User: The target is a resolvase/invertase-type recombinase catalytic domain-containing protein from Microbacterium: MYSFALDQYGGSAQAWGRALAHREVADAIATLEQAGATLVSLVDATDWRSEGFRALHEMLARVRDDTGAQVGSLRIRQWELEGSE
The starting binder is an antibody Fv: VH: QVQLVESGGGVVRPGRSLRLSCAASGFTVGIYIMNWVRQAPGKGLEWVAYILMDGGKKYYRDSVKGRFTISRDDSKNTLYLQMNSLRTEDTAVYYCARLHYTNVSPSIPAFHIDVWGLGTTVTVSS VL: DIVMTQSPLSLSVTPGEPASISCRSSQSLLNKDGKTYFDWYLQKPGHSPQLLIYLVSNRASGVPDRFSGSGSGTEYTLKISRVEAEDVGVYYCMQIWRGIITFGQGTKLEIK

Computed backbone of the complex, before any changes:
Amino acid sequence: MYSFALDQYGGSAQAWGRALAHREVADAIATLEQAGATLVSLVDATDWRSEGFRALHEMLARVRDDTGAQVGSLRIRQWELEGSE
Amino acid sequence: QVQLVESGGGVVRPGRSLRLSCAASGFTVGIYIMNWVRQAPGKGLEWVAYILMDGGKKYYRDSVKGRFTISRDDSKNTLYLQMNSLRTEDTAVYYCARLHYTNVSPSIPAFHIDVWGLGTTVTVSS
Amino acid sequence: DIVMTQSPLSLSVTPGEPASISCRSSQSLLNKDGKTYFDWYLQKPGHSPQLLIYLVSNRASGVPDRFSGSGSGTEYTLKISRVEAEDVGVYYCMQIWRGIITFGQGTKLEIK
């Protein structure tokens, strides 16, 4: 359905596809930044002074960093979309 | 615990090729934005290339486009820089570097280079 | 292509005195997300670079209060309120704008 509509409208199909990609990337960034903020709070809240919390703290810090890497990649892709305006 | 170790530098004549390797430990290269940054003798830092996660898009400084190729092998957790048609102006220490997007200080996510390797020296001379 | 121009390129400072380093970009570094990805790095002798300031004015963890950053648009400044012996090295500004990474030429700071 979508591919036929895009073919029929040429330039407006390209603009529509670009607008959809912008929204999807922005939504993904917002979702992951919310998750990242929660992870920052959890890393801060896990007191690693006790041995029982050290492994959890390190795991949460790793997940926080991996989430940040995903957002960073999405930011660069977002900039690519802006550059093709 | 996070570490980057470069290797493969050496002395070569102009027009020759070298392949640099960067072995990562403590994290997975395939899920980060990995960079090569170089520093010519007595000069400043110069970004060379980066590769997005998932073997994605590759970006190069203009002076190396068509001659250098950044790549990575996720099974070896290793970043590579293939340098062809080397010129004397490519002489530098080459650093592997991780570009990260996260909180560095308490509240604001941002891009920054948070892990640097020790560097490997490439000398291109006649 | 974005050019980052640092001034001065070399600086000799008496311990306890202030220092100031400028970085000028060839265009505005403001992104559509409202952020300016502009950093300061210090490369101490014999070491790899380390982050000092990110997003123009935010100190990285563990960076002393005597370091501060400011600026907007095309003009940025790193200030050290009282230079200490451990501050010697080469200072670089760096920017990311639309996925393009550029460093300044570096400013070497020495103690008199």
Where do they meet?

Reply: The site is helical, mainly along target Arg64 to Gly83, with target Leu32 to Ser41 alongside. The heavy-chain loops cover the stretch from target Asp65 to Glu80, while the light-chain loops gather around target Trp79. Numbering is sequential along each chain and follows no antibody scheme. All structures and binding outcomes here are computed predictions, not measurements.

User: What does light-chain K32S, in CDR-L1, do?

Reply: Predicted affinity is higher, and this variant becomes the working design. The lysine rests against target Glu82, whereas serine hydrogen-bonds to both Glu82 and Trp79, so a short hydroxyl side chain seems to fit better. The gain comes despite lost hydrogen bonds from heavy-chain Tyr101 to target Arg75 and from light-chain Asn31 to target Trp79.

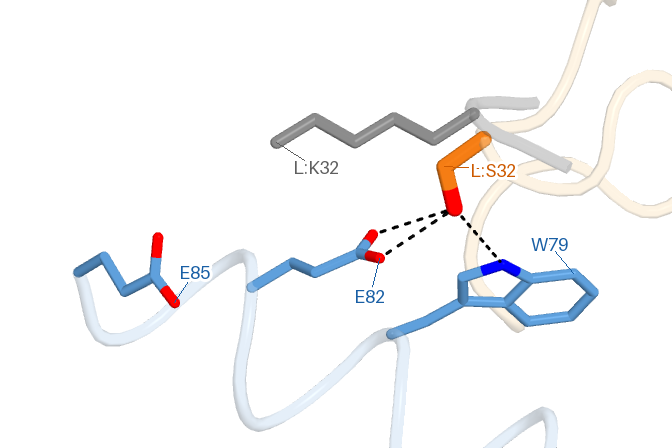
Light-chain K32S, with the old side chain in gray, the new one in orange, and target Trp79, Glu82 and Glu85 in blue. Throughout, dashed lines are the polar contacts of just the one model drawn; the text follows the consensus of the predictions, so the two can differ.

User: And heavy-chain N103F, in CDR-H3?

Reply: It is expected to enhance affinity and is carried forward. Asparagine only grazes target Val40, but phenylalanine lies against target Glu33, Gly36, Arg64, Thr67 and Gly68. The glycines probably leave room for a ring to bridge the two helical stretches. Heavy-chain Pro106 also settles onto target Ala37 and Val40, though heavy-chain Phe111 loses contact with target Arg75.

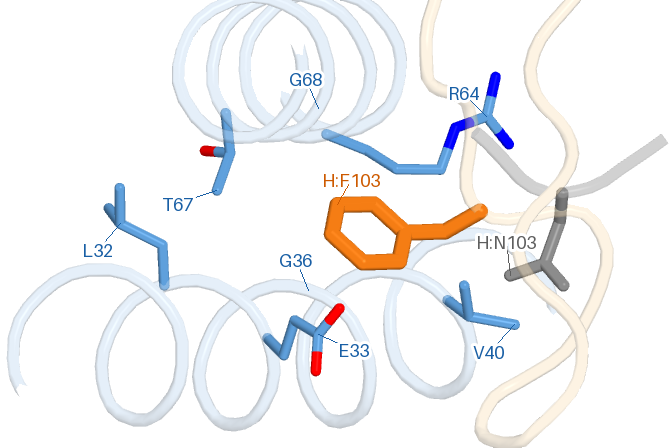
Heavy-chain N103F among target residues including Glu33, Gly36, Arg64, Thr67 and Gly68.

User: What about reversing a charge with heavy-chain K57D, in CDR-H2?

Reply: Predicted affinity is about the same, so lysine stays. It forms a salt bridge with target Glu80, while aspartate merely brushes target Arg77. That bridge appears to contribute little, perhaps because water competes for the charges.

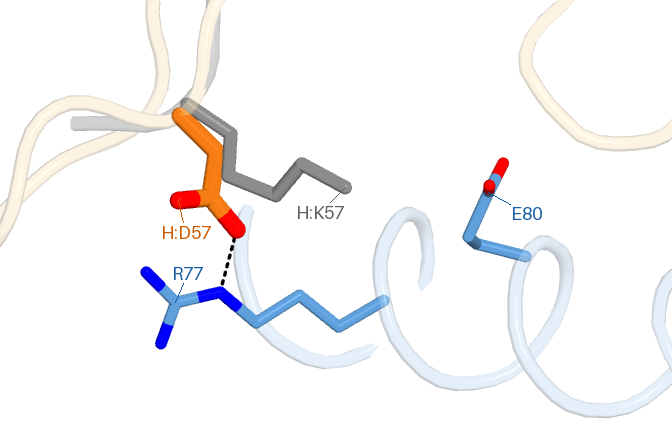
Heavy-chain K57D beside target Arg77 and Glu80.

User: How does heavy-chain T102Q, in CDR-H3, fare?

Reply: This edit is computed to be favorable and joins the working design. Threonine and glutamine alike make only marginal contact with target Asp65, so the contacts do not explain the gain.

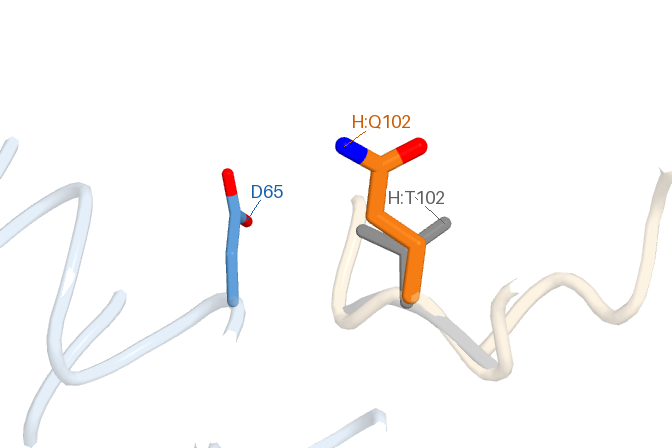
Heavy-chain T102Q with target Asp65.

User: What happens with heavy-chain I33S, in CDR-H1?

Reply: Predicted affinity is lower, and isoleucine is retained. It covers target Gly72 and Ser73, while serine gives up both and scarcely reaches target Ile76. Such small target residues probably need a bulky partner to close the gap. The hydrogen bond from heavy-chain Tyr32 to target Asp66 also disappears.

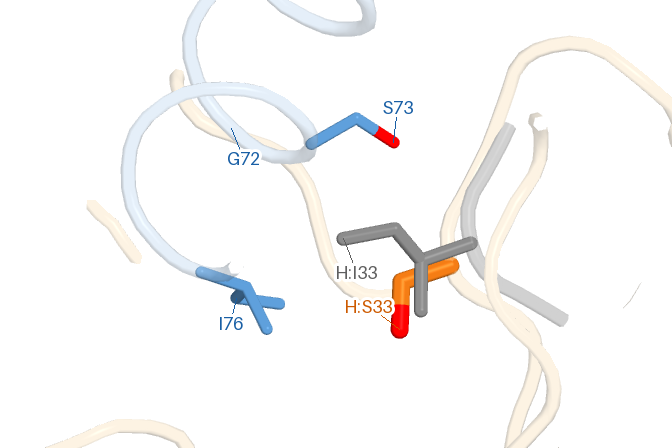
Heavy-chain I33S near target Gly72, Ser73 and Ile76.

User: And heavy-chain I31S, in the same loop?

Reply: It is expected to reduce affinity and is set aside. Isoleucine leans on target Asp66, but serine only skims Asp66 and Ala69. Hydrogen bonds from heavy-chain Tyr32 to target Asp66 and from the heavy-chain Met53 backbone to target Ser73 are lost too, suggesting that the isoleucine helps seat its neighbors.

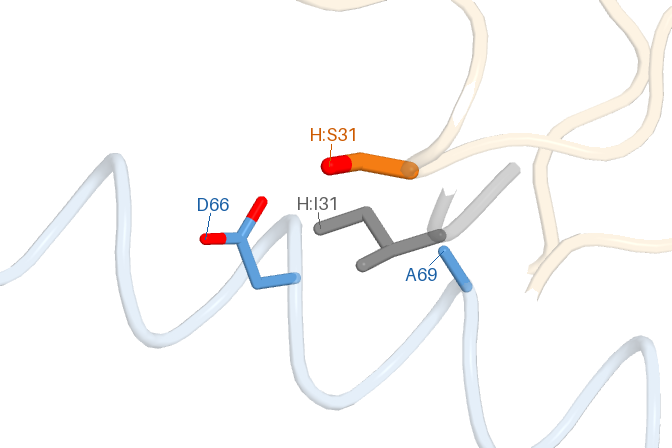
Heavy-chain I31S with target Asp66 and Ala69.

User: What does heavy-chain L52Y do in CDR-H2?

Reply: The step is computed to be neutral, so leucine remains. Leucine touches target Ser73, Ile76 and Arg77, and tyrosine keeps Ser73 and Ile76. Heavy-chain Met53 picks up target Arg77 but loses its contact with Gln70 and its hydrogen bond to Ser73. The ring seems to redistribute contacts without a net benefit.

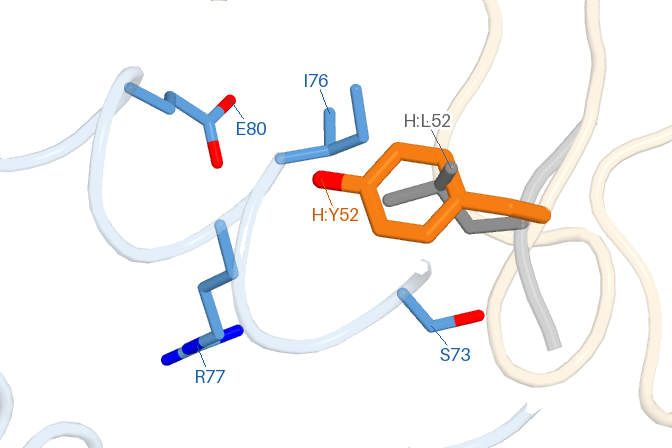
Heavy-chain L52Y alongside target Ser73, Ile76, Arg77 and Glu80.

User: How about heavy-chain Y32V, in CDR-H1?

Reply: That is computed to be unfavorable, and the working design keeps tyrosine. Tyrosine hydrogen-bonds to target Asp66 and sits against Ala69. Valine has no side-chain group for that bond and hardly reaches the alanine. Heavy-chain Ile33, Leu52 and Met53 also lose interactions with target Ser73, so the cost may extend beyond the edited position.

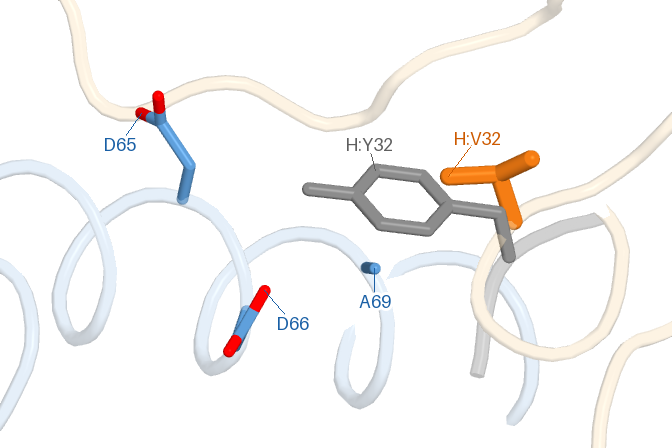
Heavy-chain Y32V with target Asp65, Asp66 and Ala69.

User: What comes of heavy-chain Y101R, in CDR-H3?

Reply: Predicted affinity hardly moves, and tyrosine stays. In the working design it hydrogen-bonds to target Glu33 and Arg75 and also lies over Gly68, Val71 and Gly72. Arginine keeps the Gly68 and Val71 contacts and forms a salt bridge with Glu33, which plausibly offsets what is lost.

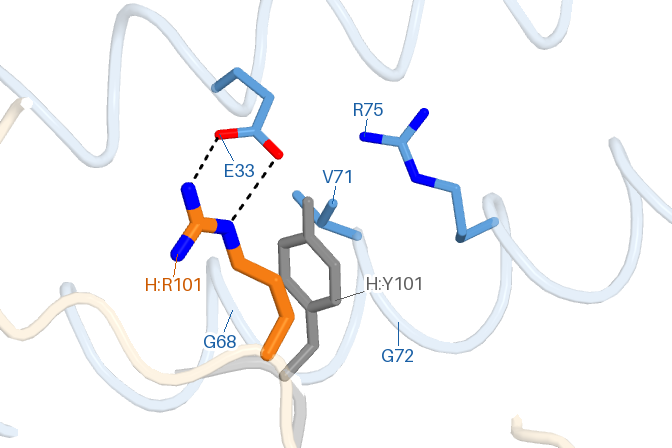
Heavy-chain Y101R among target Glu33, Gly68, Val71, Gly72 and Arg75.

User: And light-chain D33G, in CDR-L1?

Reply: No real change in affinity is expected, so the edit is not adopted. Aspartate touches target Arg75 and forms a salt bridge with it, while glycine makes no lasting contact with the target. This charge pair therefore looks dispensable.

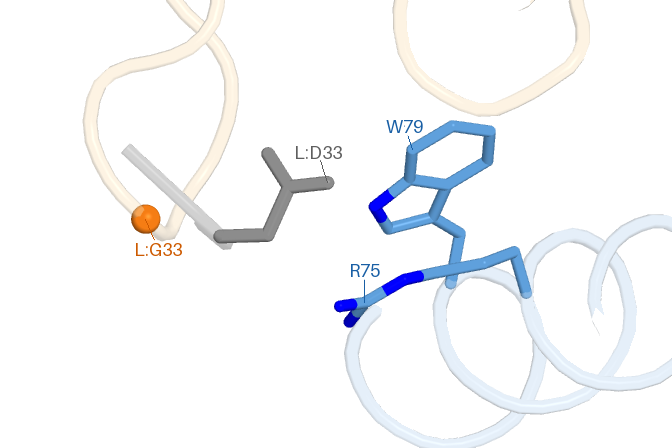
Light-chain D33G near target Arg75 and Trp79.

User: What about heavy-chain H100K, in CDR-H3?

Reply: Predicted affinity is lower, leaving histidine in place. Histidine hydrogen-bonds to the backbone of target Asp65 and fits against Asp65 and Ala69. Lysine still touches Asp65 and gains a salt bridge to it, but loses the backbone bond and the alanine contact. The compact ring's fit apparently matters more than pairing charges.

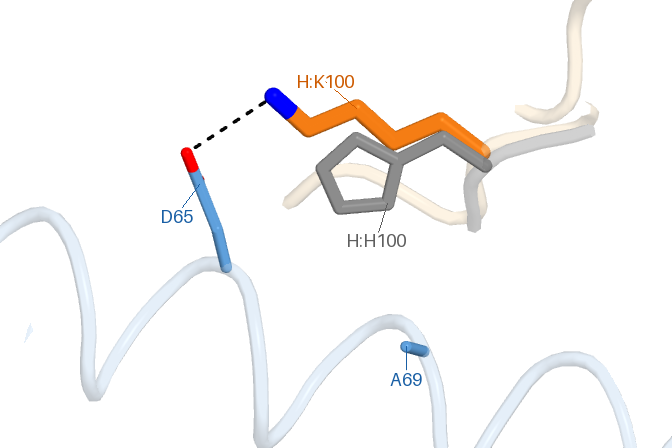
Heavy-chain H100K beside target Asp65 and Ala69.

User: How does heavy-chain P106I, further along that loop, compare?

Reply: It is computed to be neutral, and proline is kept. Proline meets target Ala37 and Val40, while isoleucine meets only Val40. Either nonpolar side chain seems adequate for this patch.

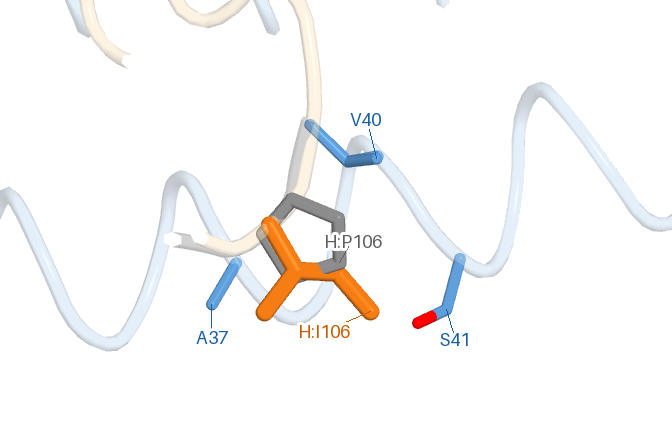
Heavy-chain P106I with target Ala37, Val40 and Ser41.

User: What does light-chain S32T do?

Reply: Expected affinity is essentially unchanged, so serine stays. Threonine preserves the hydrogen bonds to target Trp79 and Glu82. This supports the idea that a short hydroxyl side chain suits the position, with room for an extra methyl group.

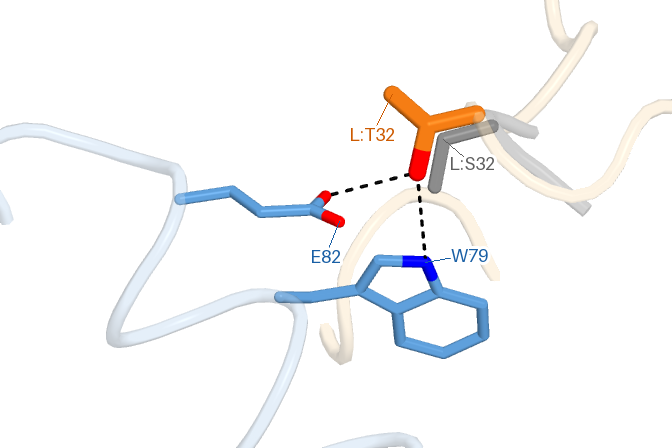
Light-chain S32T next to target Trp79 and Glu82.

User: And heavy-chain F103Y?

Reply: The edit is expected to reduce affinity, and phenylalanine is retained. Tyrosine touches the same target residues and adds a hydrogen bond to Glu33, so the contacts alone do not account for the loss. Possibly, stripping water from the hydroxyl costs more than the bond returns.

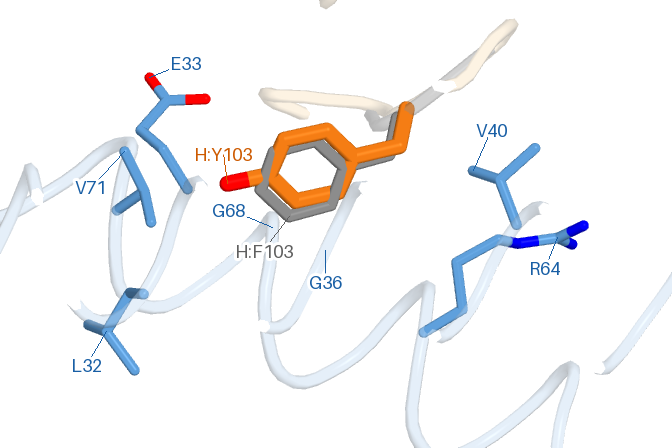
Heavy-chain F103Y among target residues including Glu33, Gly36, Arg64 and Gly68.

User: What happens with heavy-chain K57Y?

Reply: Predicted affinity stays level, and the working design is unchanged. Lysine pairs with target Glu80 but also lies against the like-charged Arg77. Tyrosine gives up both the attraction and the repulsion, touching Arg77 and hydrogen-bonding to it. With lysine, aspartate and tyrosine all comparable, the position appears permissive.

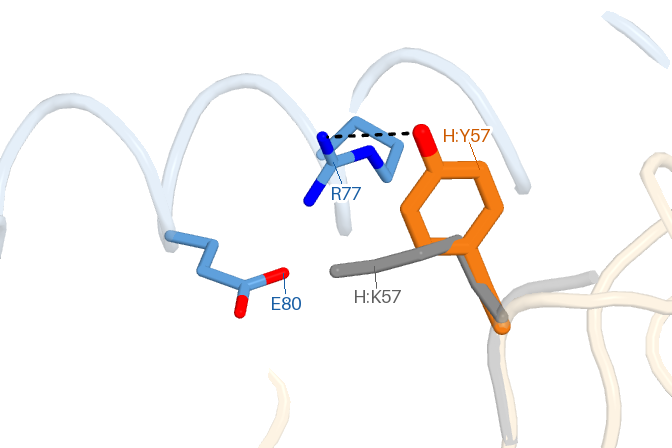
Heavy-chain K57Y with target Arg77 and Glu80.

User: How about light-chain R98A, in CDR-L3?

Reply: This step is computed to make little difference, so arginine remains. Both residues contact target Trp79, which suggests that the long, charged part of the arginine adds little.

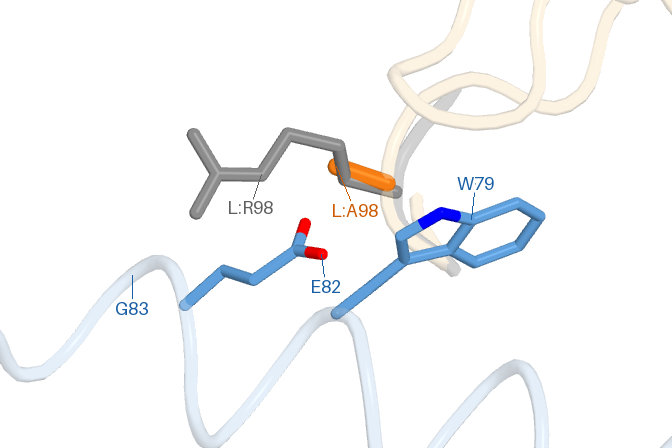
Light-chain R98A near target Trp79, Glu82 and Gly83.

User: Which design is best overall?

Reply: It combines light-chain K32S with heavy-chain N103F and T102Q: VH: QVQLVESGGGVVRPGRSLRLSCAASGFTVGIYIMNWVRQAPGKGLEWVAYILMDGGKKYYRDSVKGRFTISRDDSKNTLYLQMNSLRTEDTAVYYCARLHYQFVSPSIPAFHIDVWGLGTTVTVSS VL: DIVMTQSPLSLSVTPGEPASISCRSSQSLLNSDGKTYFDWYLQKPGHSPQLLIYLVSNRASGVPDRFSGSGSGTEYTLKISRVEAEDVGVYYCMQIWRGIITFGQGTKLEIK
Its predicted affinity is far higher than that of the starting design, although the modelled interface carries only moderate confidence.

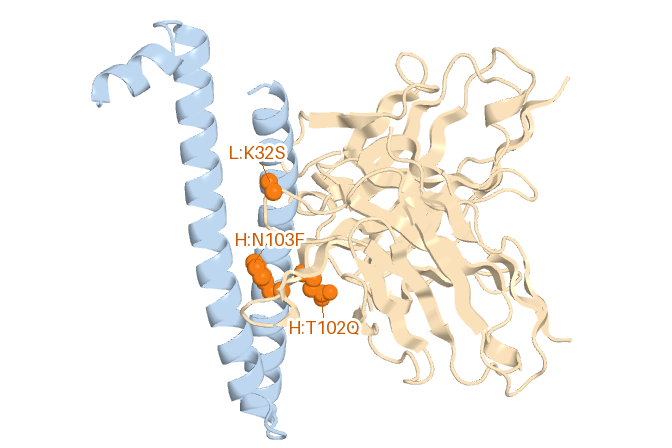
The final complex, with the target in pale blue, the binder in pale orange, and side chains that differ from the start as orange spheres.

User: What does this target want from a binder?

Reply: The predictions favor close packing over the small residues of its helices. At heavy-chain 103 that means a nonpolar ring, with phenylalanine preferred to asparagine or tyrosine. Heavy-chain Ile31 and Ile33 supply bulk against target Asp66, Gly72 and Ser73, while heavy-chain Tyr32 and His100 combine packing with hydrogen bonds to target Asp66 and the Asp65 backbone, respectively. Light-chain 32 does best with serine or threonine facing target Trp79 and Glu82. Glutamine is favored over threonine at heavy-chain 102, for unclear reasons.

Heavy-chain 52, 57, 101 and 106 and light-chain 33 and 98 tolerate the replacements tried, at least singly, and individual salt bridges seem to count for little. The predictions argue against shrinking heavy-chain residues 31 to 33, trading heavy-chain His100 for lysine, or adding a hydroxyl to heavy-chain Phe103.